Interviewer: How does a nanobody grip a mostly helical surface where greasy and aromatic side chains lie among charged ones? The target is a putative PIN family toxin-antitoxin system toxin component from unclassified Candidatus Hydrogenedentes, possibly a single domain of it.

Target sequence: MKFRTVIDTNVAISSLLFDVRLNNLHLAWRNKLFVMIVSPKMVDEYIKVLAYSKFKLEQFEIYHLVYHEILPFITPVKTKNIRPVIKADPQDDIFLSAGLWGKADYIVSGDKHLLNLGKYNKIKIITTSAFLDIINDASK

Starting nanobody: QVQLQESGGGLVQAGGSLRLSCVASGRSISTDFVVWFRQAPGKERKFVAAIYNGFLFYAESVKGRFTISRDNAKNTVHLQMNSLKPEDTAVYYCHSLDLEDWQEYWGKGTQVTVSS

Predicted structure:
Amino acid sequence: MKFRTVIDTNVAISSLLFDVRLNNLHLAWRNKLFVMIVSPKMVDEYIKVLAYSKFKLEQFEIYHLVYHEILPFITPVKTKNIRPVIKADPQDDIFLSAGLWGKADYIVSGDKHLLNLGKYNKIKIITTSAFLDIINDASK
Amino acid sequence: QVQLQESGGGLVQAGGSLRLSCVASGRSISTDFVVWFRQAPGKERKFVAAIYNGFLFYAESVKGRFTISRDNAKNTVHLQMNSLKPEDTAVYYCHSLDLEDWQEYWGKGTQVTVSS
């Protein structure tokens, strides 16, 4: 049984845009080694972040990344509002909401506020490296 | 049953304009990721333009000439095609993707023919 996992936007975009061997997370979702849970609000975030001028991406490239490199490999979730949790960064509640309604086992994040929470319901909040270790151990 | 119906195709001379419409029935597509594709004879289906939640995307070959738009009151997505070229000749397909349940829908296509 594959783990159900929400990945925060910055981790997902970093993994997608870098082609070095440290991007094993992108390869893992592309090969469907885990169930990647994504909500419509998270897709909005992906597009907004990909459009940052520092990435120098054209409209077609953003469309291609989203429509051909992300969307075919995700499991969509319909979310409802949750009570506010991350007061220091309320935008991070979208990942908790996707995790709750998507019945996630993990939320993968590099954000200090999410990591300091550690857990939301039965959902463990962990780093990318910790999650990749879990996937590698499960494959043994 | 959800259906997409394209219209507005036809024969037009190079430099002319056409306005395609994709009308949905059976559900709202107002929050869908809606894409226009085109397929010339013997070629693969190619991306033309897309609209999602206020975001607009264009293939480089049509940028500046085509405009995608959405009319939620009529449950319709439009493709305004200006400065048409013979290379734009293709069957144009409307595709809609519901991001909440990953259901996708295709229209049957509308022919656009641009004569020199």

Designer: It must cover the nonpolar patches while satisfying the polar groups it buries. All structures here are models, so every effect on binding is a prediction. Numbering is sequential along each chain, not by an antibody scheme.

Interviewer: Mutations always refer to the nanobody. What does F33->V + Y52->F do?

Designer: It is predicted to be very harmful. In the parent, CDR1's F33 rests on target Y63 and Y67, while CDR2's Y52 hydrogen-bonds to target D44 and the P40 backbone. The variant gives up a ring and a hydroxyl, and has no reliable pose.

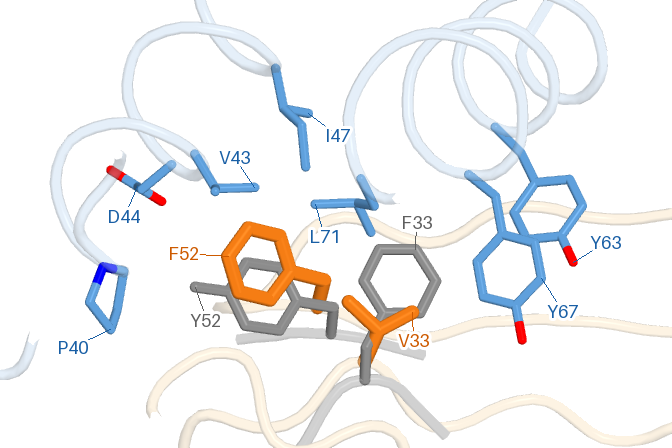
Y52->F and F33->V near target P40, D44, Y63 and Y67, with old side chains gray, new ones orange and target residues blue. Only one of the repeated predictions is pictured each time, with dashes for its possible hydrogen bonds; the description keeps to bonds found in a majority of the models.

Interviewer: And F33->V + L56->Q?

Designer: Predicted binding is sharply reduced, with no dependable placement. CDR2's L56 only grazes target Q59, so I suspect the shared F33->V, though it is never tried alone.

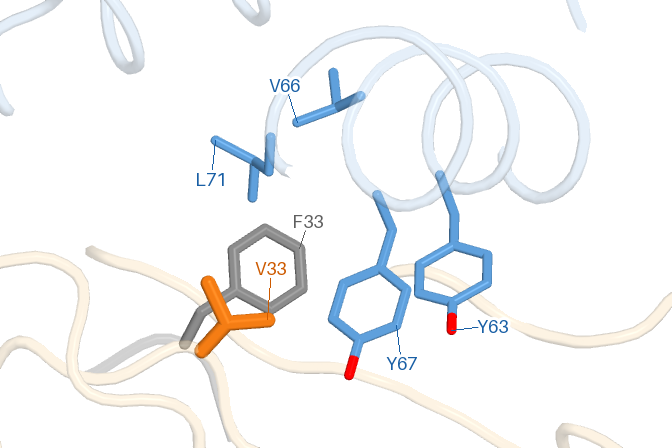
F33->V beside target Y63, V66, Y67 and L71.

Interviewer: What about F55->W + L56->D, both in CDR2?

Designer: That is predicted to be damaging. Tryptophan keeps phenylalanine's contacts with target I47 and K48 and adds A51, while aspartate still just brushes Q59. The contacts don't explain the loss.

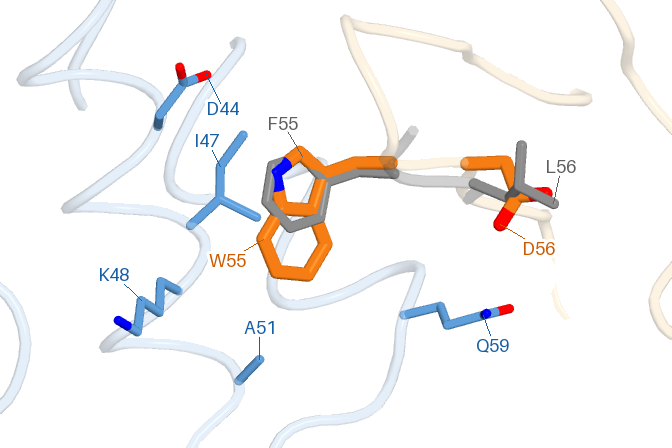
F55->W and L56->D near target I47, K48, A51 and Q59.

Interviewer: How does Y52->H + L99->F fare?

Designer: Predicted binding is reduced. Histidine still bonds to target D44 but loses tyrosine's P40 backbone bond and V43 contact. In CDR3, phenylalanine adds target P40 to leucine's V43 and L71, apparently without compensating.

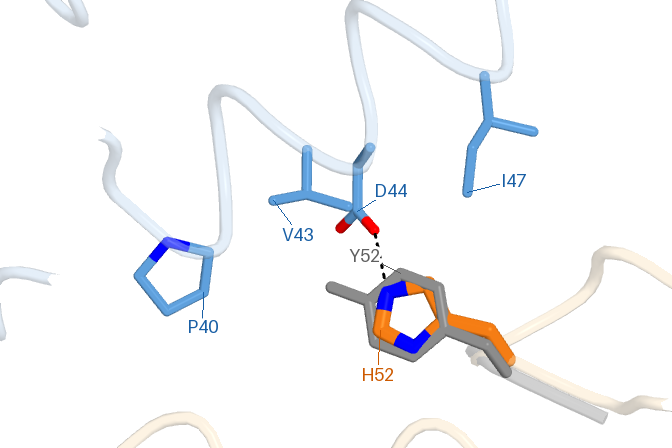
Y52->H among target P40, V43, D44 and I47.

Interviewer: What happens with H95->I + L97->F in CDR3?

Designer: It is predicted to be tolerated, with no real gain, so the parent stays. Isoleucine loses histidine's hydrogen bond to target Y67, but nanobody E104 supplies one, and F97 reaches target L71 as well as Y67. These changes may cancel.

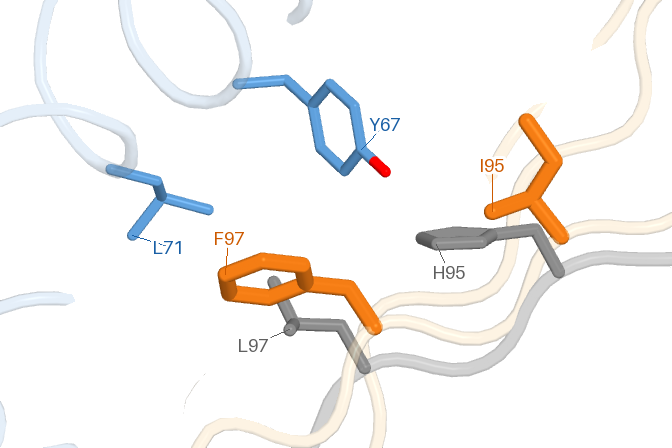
L97->F and H95->I beside target Y67 and L71.

Interviewer: And A50->V + E100->Q?

Designer: This pair is predicted to be severely damaging, leaving the pose uncertain. CDR2's A50 sits against target Y63, where valine may crowd. CDR3's E100 lies along target K78, and glutamine removes the complementary charge. Either could matter.

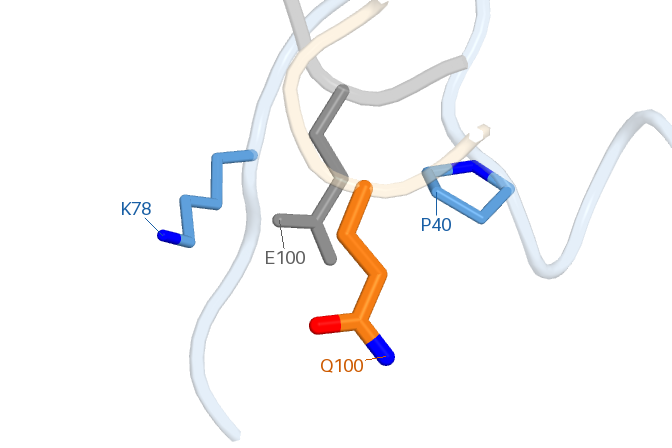
E100->Q with target P40 and K78.

Interviewer: What comes of G54->T + W102->N?

Designer: Predicted binding is improved, and this becomes the parent. CDR3's W102 lies on target L71 and P76; asparagine keeps P76 and hydrogen-bonds to the I74 backbone, which may suit this exposed loop. Neither residue at CDR2 position 54 makes steady contact, though threonine could contribute by restraining the loop.

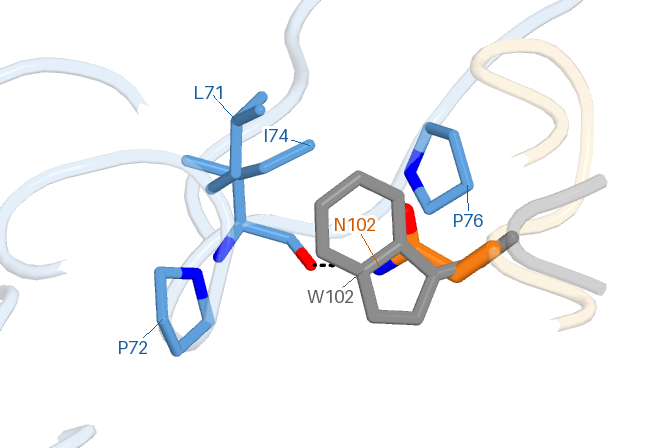
W102->N near target L71, I74 and P76.

Interviewer: From that parent, what about N53->F + L99->D?

Designer: It is predicted to be strongly harmful, and no convincing complex forms in the model. Phenylalanine cannot replace the hydrogen bond from CDR2's N53 to target D44, and aspartate would put a charge against nonpolar target V43 and L71.

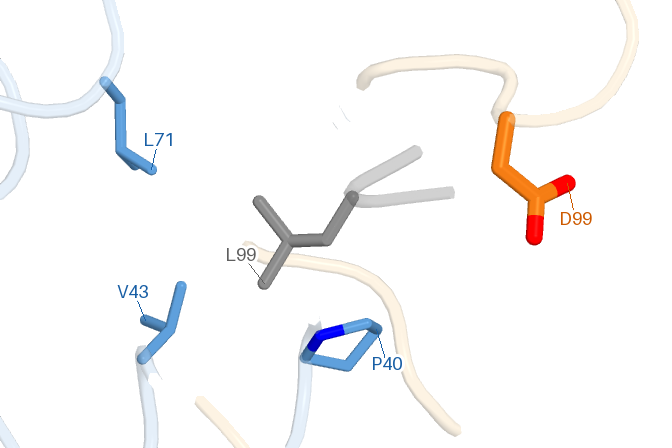
L99->D, laid onto the earlier design's pose, near target P40, V43 and L71.

Interviewer: And F33->L + L97->F?

Designer: Predicted binding is greatly reduced, despite a new salt bridge from E100 to target K78. Position 33 loses target Y63, while position 97 and nanobody V35 both lose Y67. Since L97->F appears in a tolerated pair, the missing ring at 33 is the likelier cause.

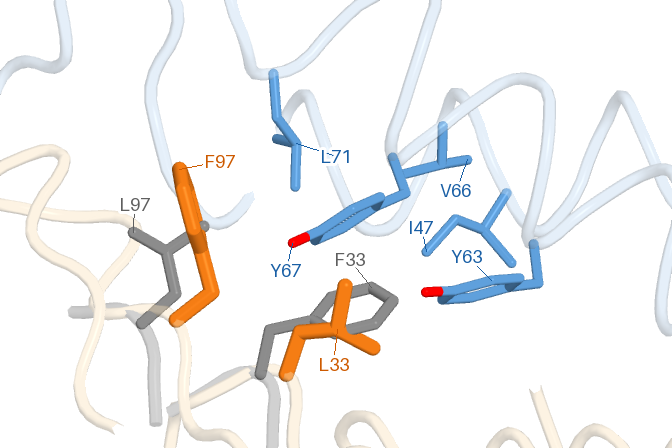
F33->L and L97->F around target Y63, Y67 and L71.

Interviewer: How about N53->G + N102->W?

Designer: The combination is predicted to be harmful. The restored tryptophan touches target L71, I74 and P76 and bonds to the L71 backbone instead of I74's, and E100 pairs with K78. Glycine, however, forfeits the bond to target D44, perhaps outweighing those gains.

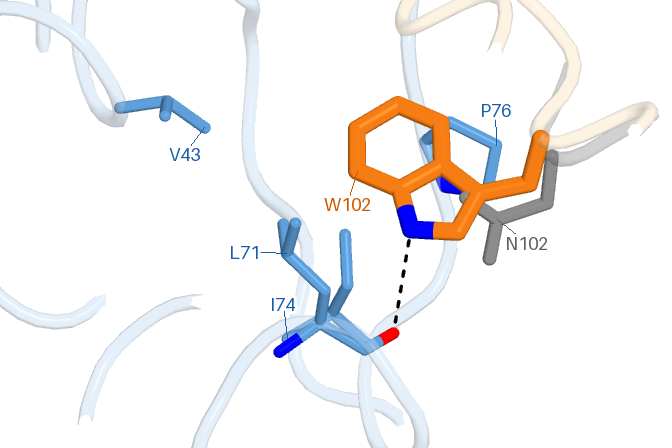
N102->W beside target L71, I74 and P76.

Interviewer: What does F55->H + F57->L do in CDR2?

Designer: It is predicted to be advantageous, and both mutations carry forward. Histidine retains target I47 and K48 while hydrogen-bonding to D44's side chain and backbone. Leucine keeps target I62 and Y63, trading I47 for Q59. Framework F37 now meets target Y63 and Y67, although A50 leaves Y63 and Y52 loses its D44 bond. A ring with polar nitrogens plausibly suits this acidic spot, but the credit can't be divided.

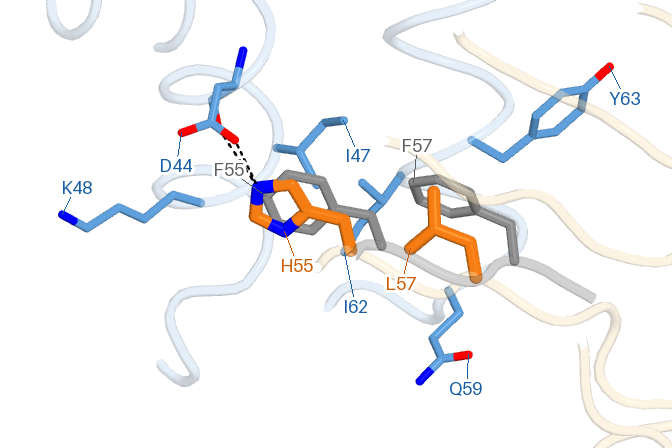
F57->L and F55->H near target D44, I47, K48, Q59, I62 and Y63.

Interviewer: On this parent, what about Y52->W + H95->P?

Designer: Predicted binding is reduced. Tryptophan bonds to target D44 but not the P40 backbone, and proline loses histidine's bond to target Y67. H55 also loses a D44 bond and F33 slips off Y63, suggesting a wider disturbance.

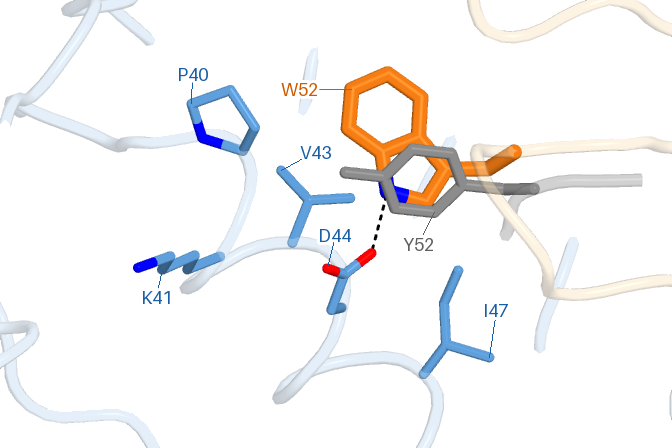
Y52->W among target P40, V43, D44 and I47.

Interviewer: And N53->D + L97->N?

Designer: That is predicted to be highly damaging, and the model cannot settle on a pose. Aspartate would face target D44 with a like charge where asparagine makes a hydrogen bond. L97 only skims target Y67 and L71 in this parent, so repulsion seems the stronger explanation.

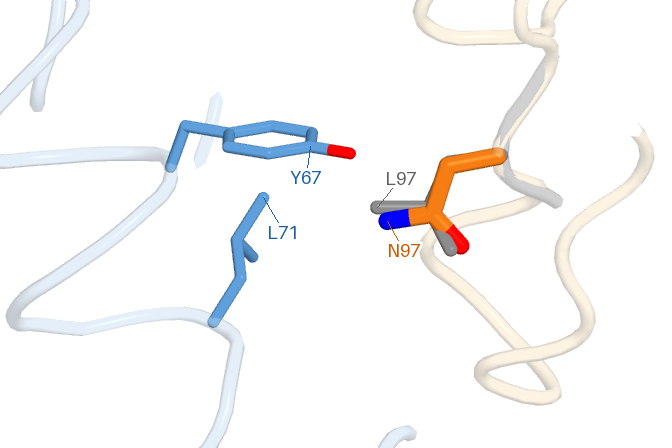
L97->N, laid onto the earlier design's pose, near target Y67 and L71.

Interviewer: What follows from Y52->F + L57->E?

Designer: Predicted binding is heavily reduced, with no trustworthy arrangement. Phenylalanine lacks the hydroxyl for the target P40 backbone, and glutamate would bring charge to leucine's place against target I62 and Y63.

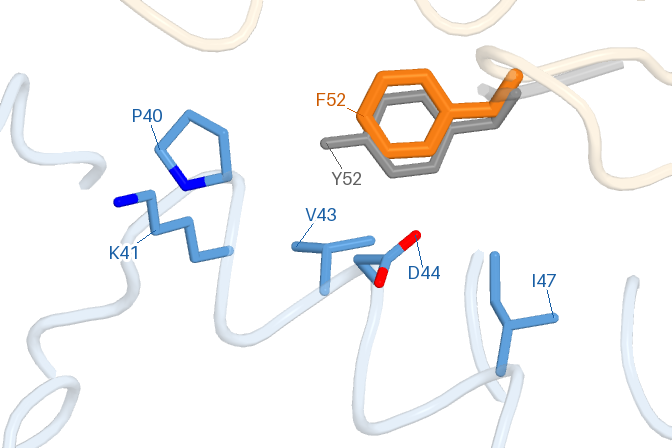
Y52->F, laid onto the earlier design's pose, near target P40, V43, D44 and I47.

Interviewer: And L57->Q + H95->W?

Designer: It is predicted to be very harmful, again without a credible pose. Glutamine makes the contact with target I62 and Y63 polar, while tryptophan may be too bulky where histidine bonds to target Y67.

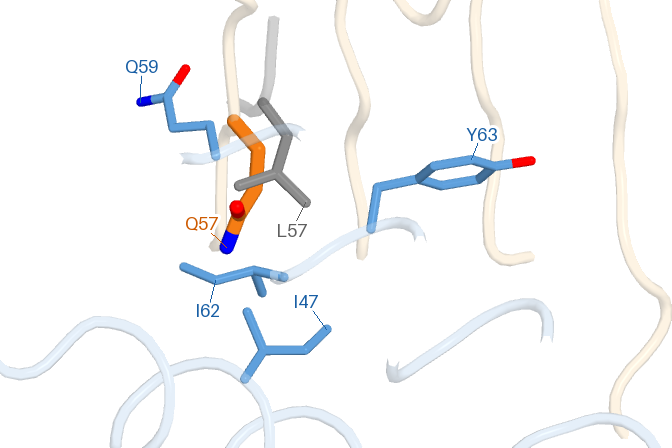
L57->Q near target I47, Q59, I62 and Y63.

Interviewer: Which design is best overall?

Designer: The one carrying G54->T + F55->H + F57->L + W102->N. Its predicted binding is greatly improved over the start, and its modelled interface is confident.

Final nanobody: QVQLQESGGGLVQAGGSLRLSCVASGRSISTDFVVWFRQAPGKERKFVAAIYNTHLLYAESVKGRFTISRDNAKNTVHLQMNSLKPEDTAVYYCHSLDLEDNQEYWGKGTQVTVSS

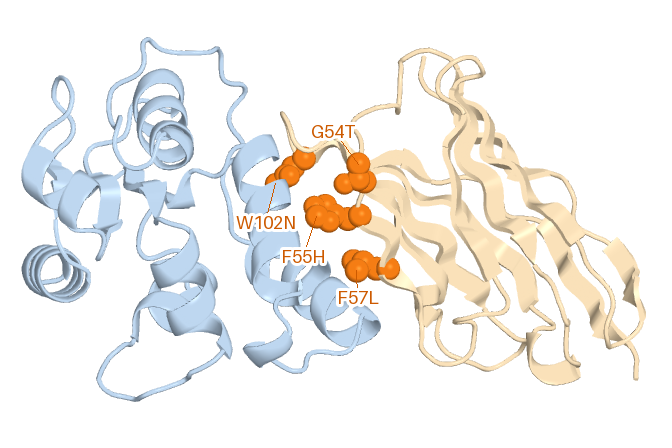
The final complex, target pale blue and nanobody pale orange, with side chains that differ from the start as orange spheres.

Interviewer: So what does this target want from a binder?

Designer: The predictions favor covering target Y63 and Y67 with nanobody F33, supported by V35, F37, F47 and H95. Around target P40 and D44, they favor tyrosine at 52 and hydrogen-bond donors at 53 and 55, here asparagine and histidine. Leucines at 57 and 99 suit the target's nonpolar patches at I62 and at V43 and L71. Asparagine at 102, paired with threonine at 54, fits beside target P76, though its backbone bond is absent from the final model.

They disfavor smaller aliphatic residues at 33, replacing Y52, negative charge facing target D44, and polar or charged residues at 57 or 99. Added contacts alone don't ensure better predicted binding. Because the mutations come in pairs, each single-position preference remains an inference.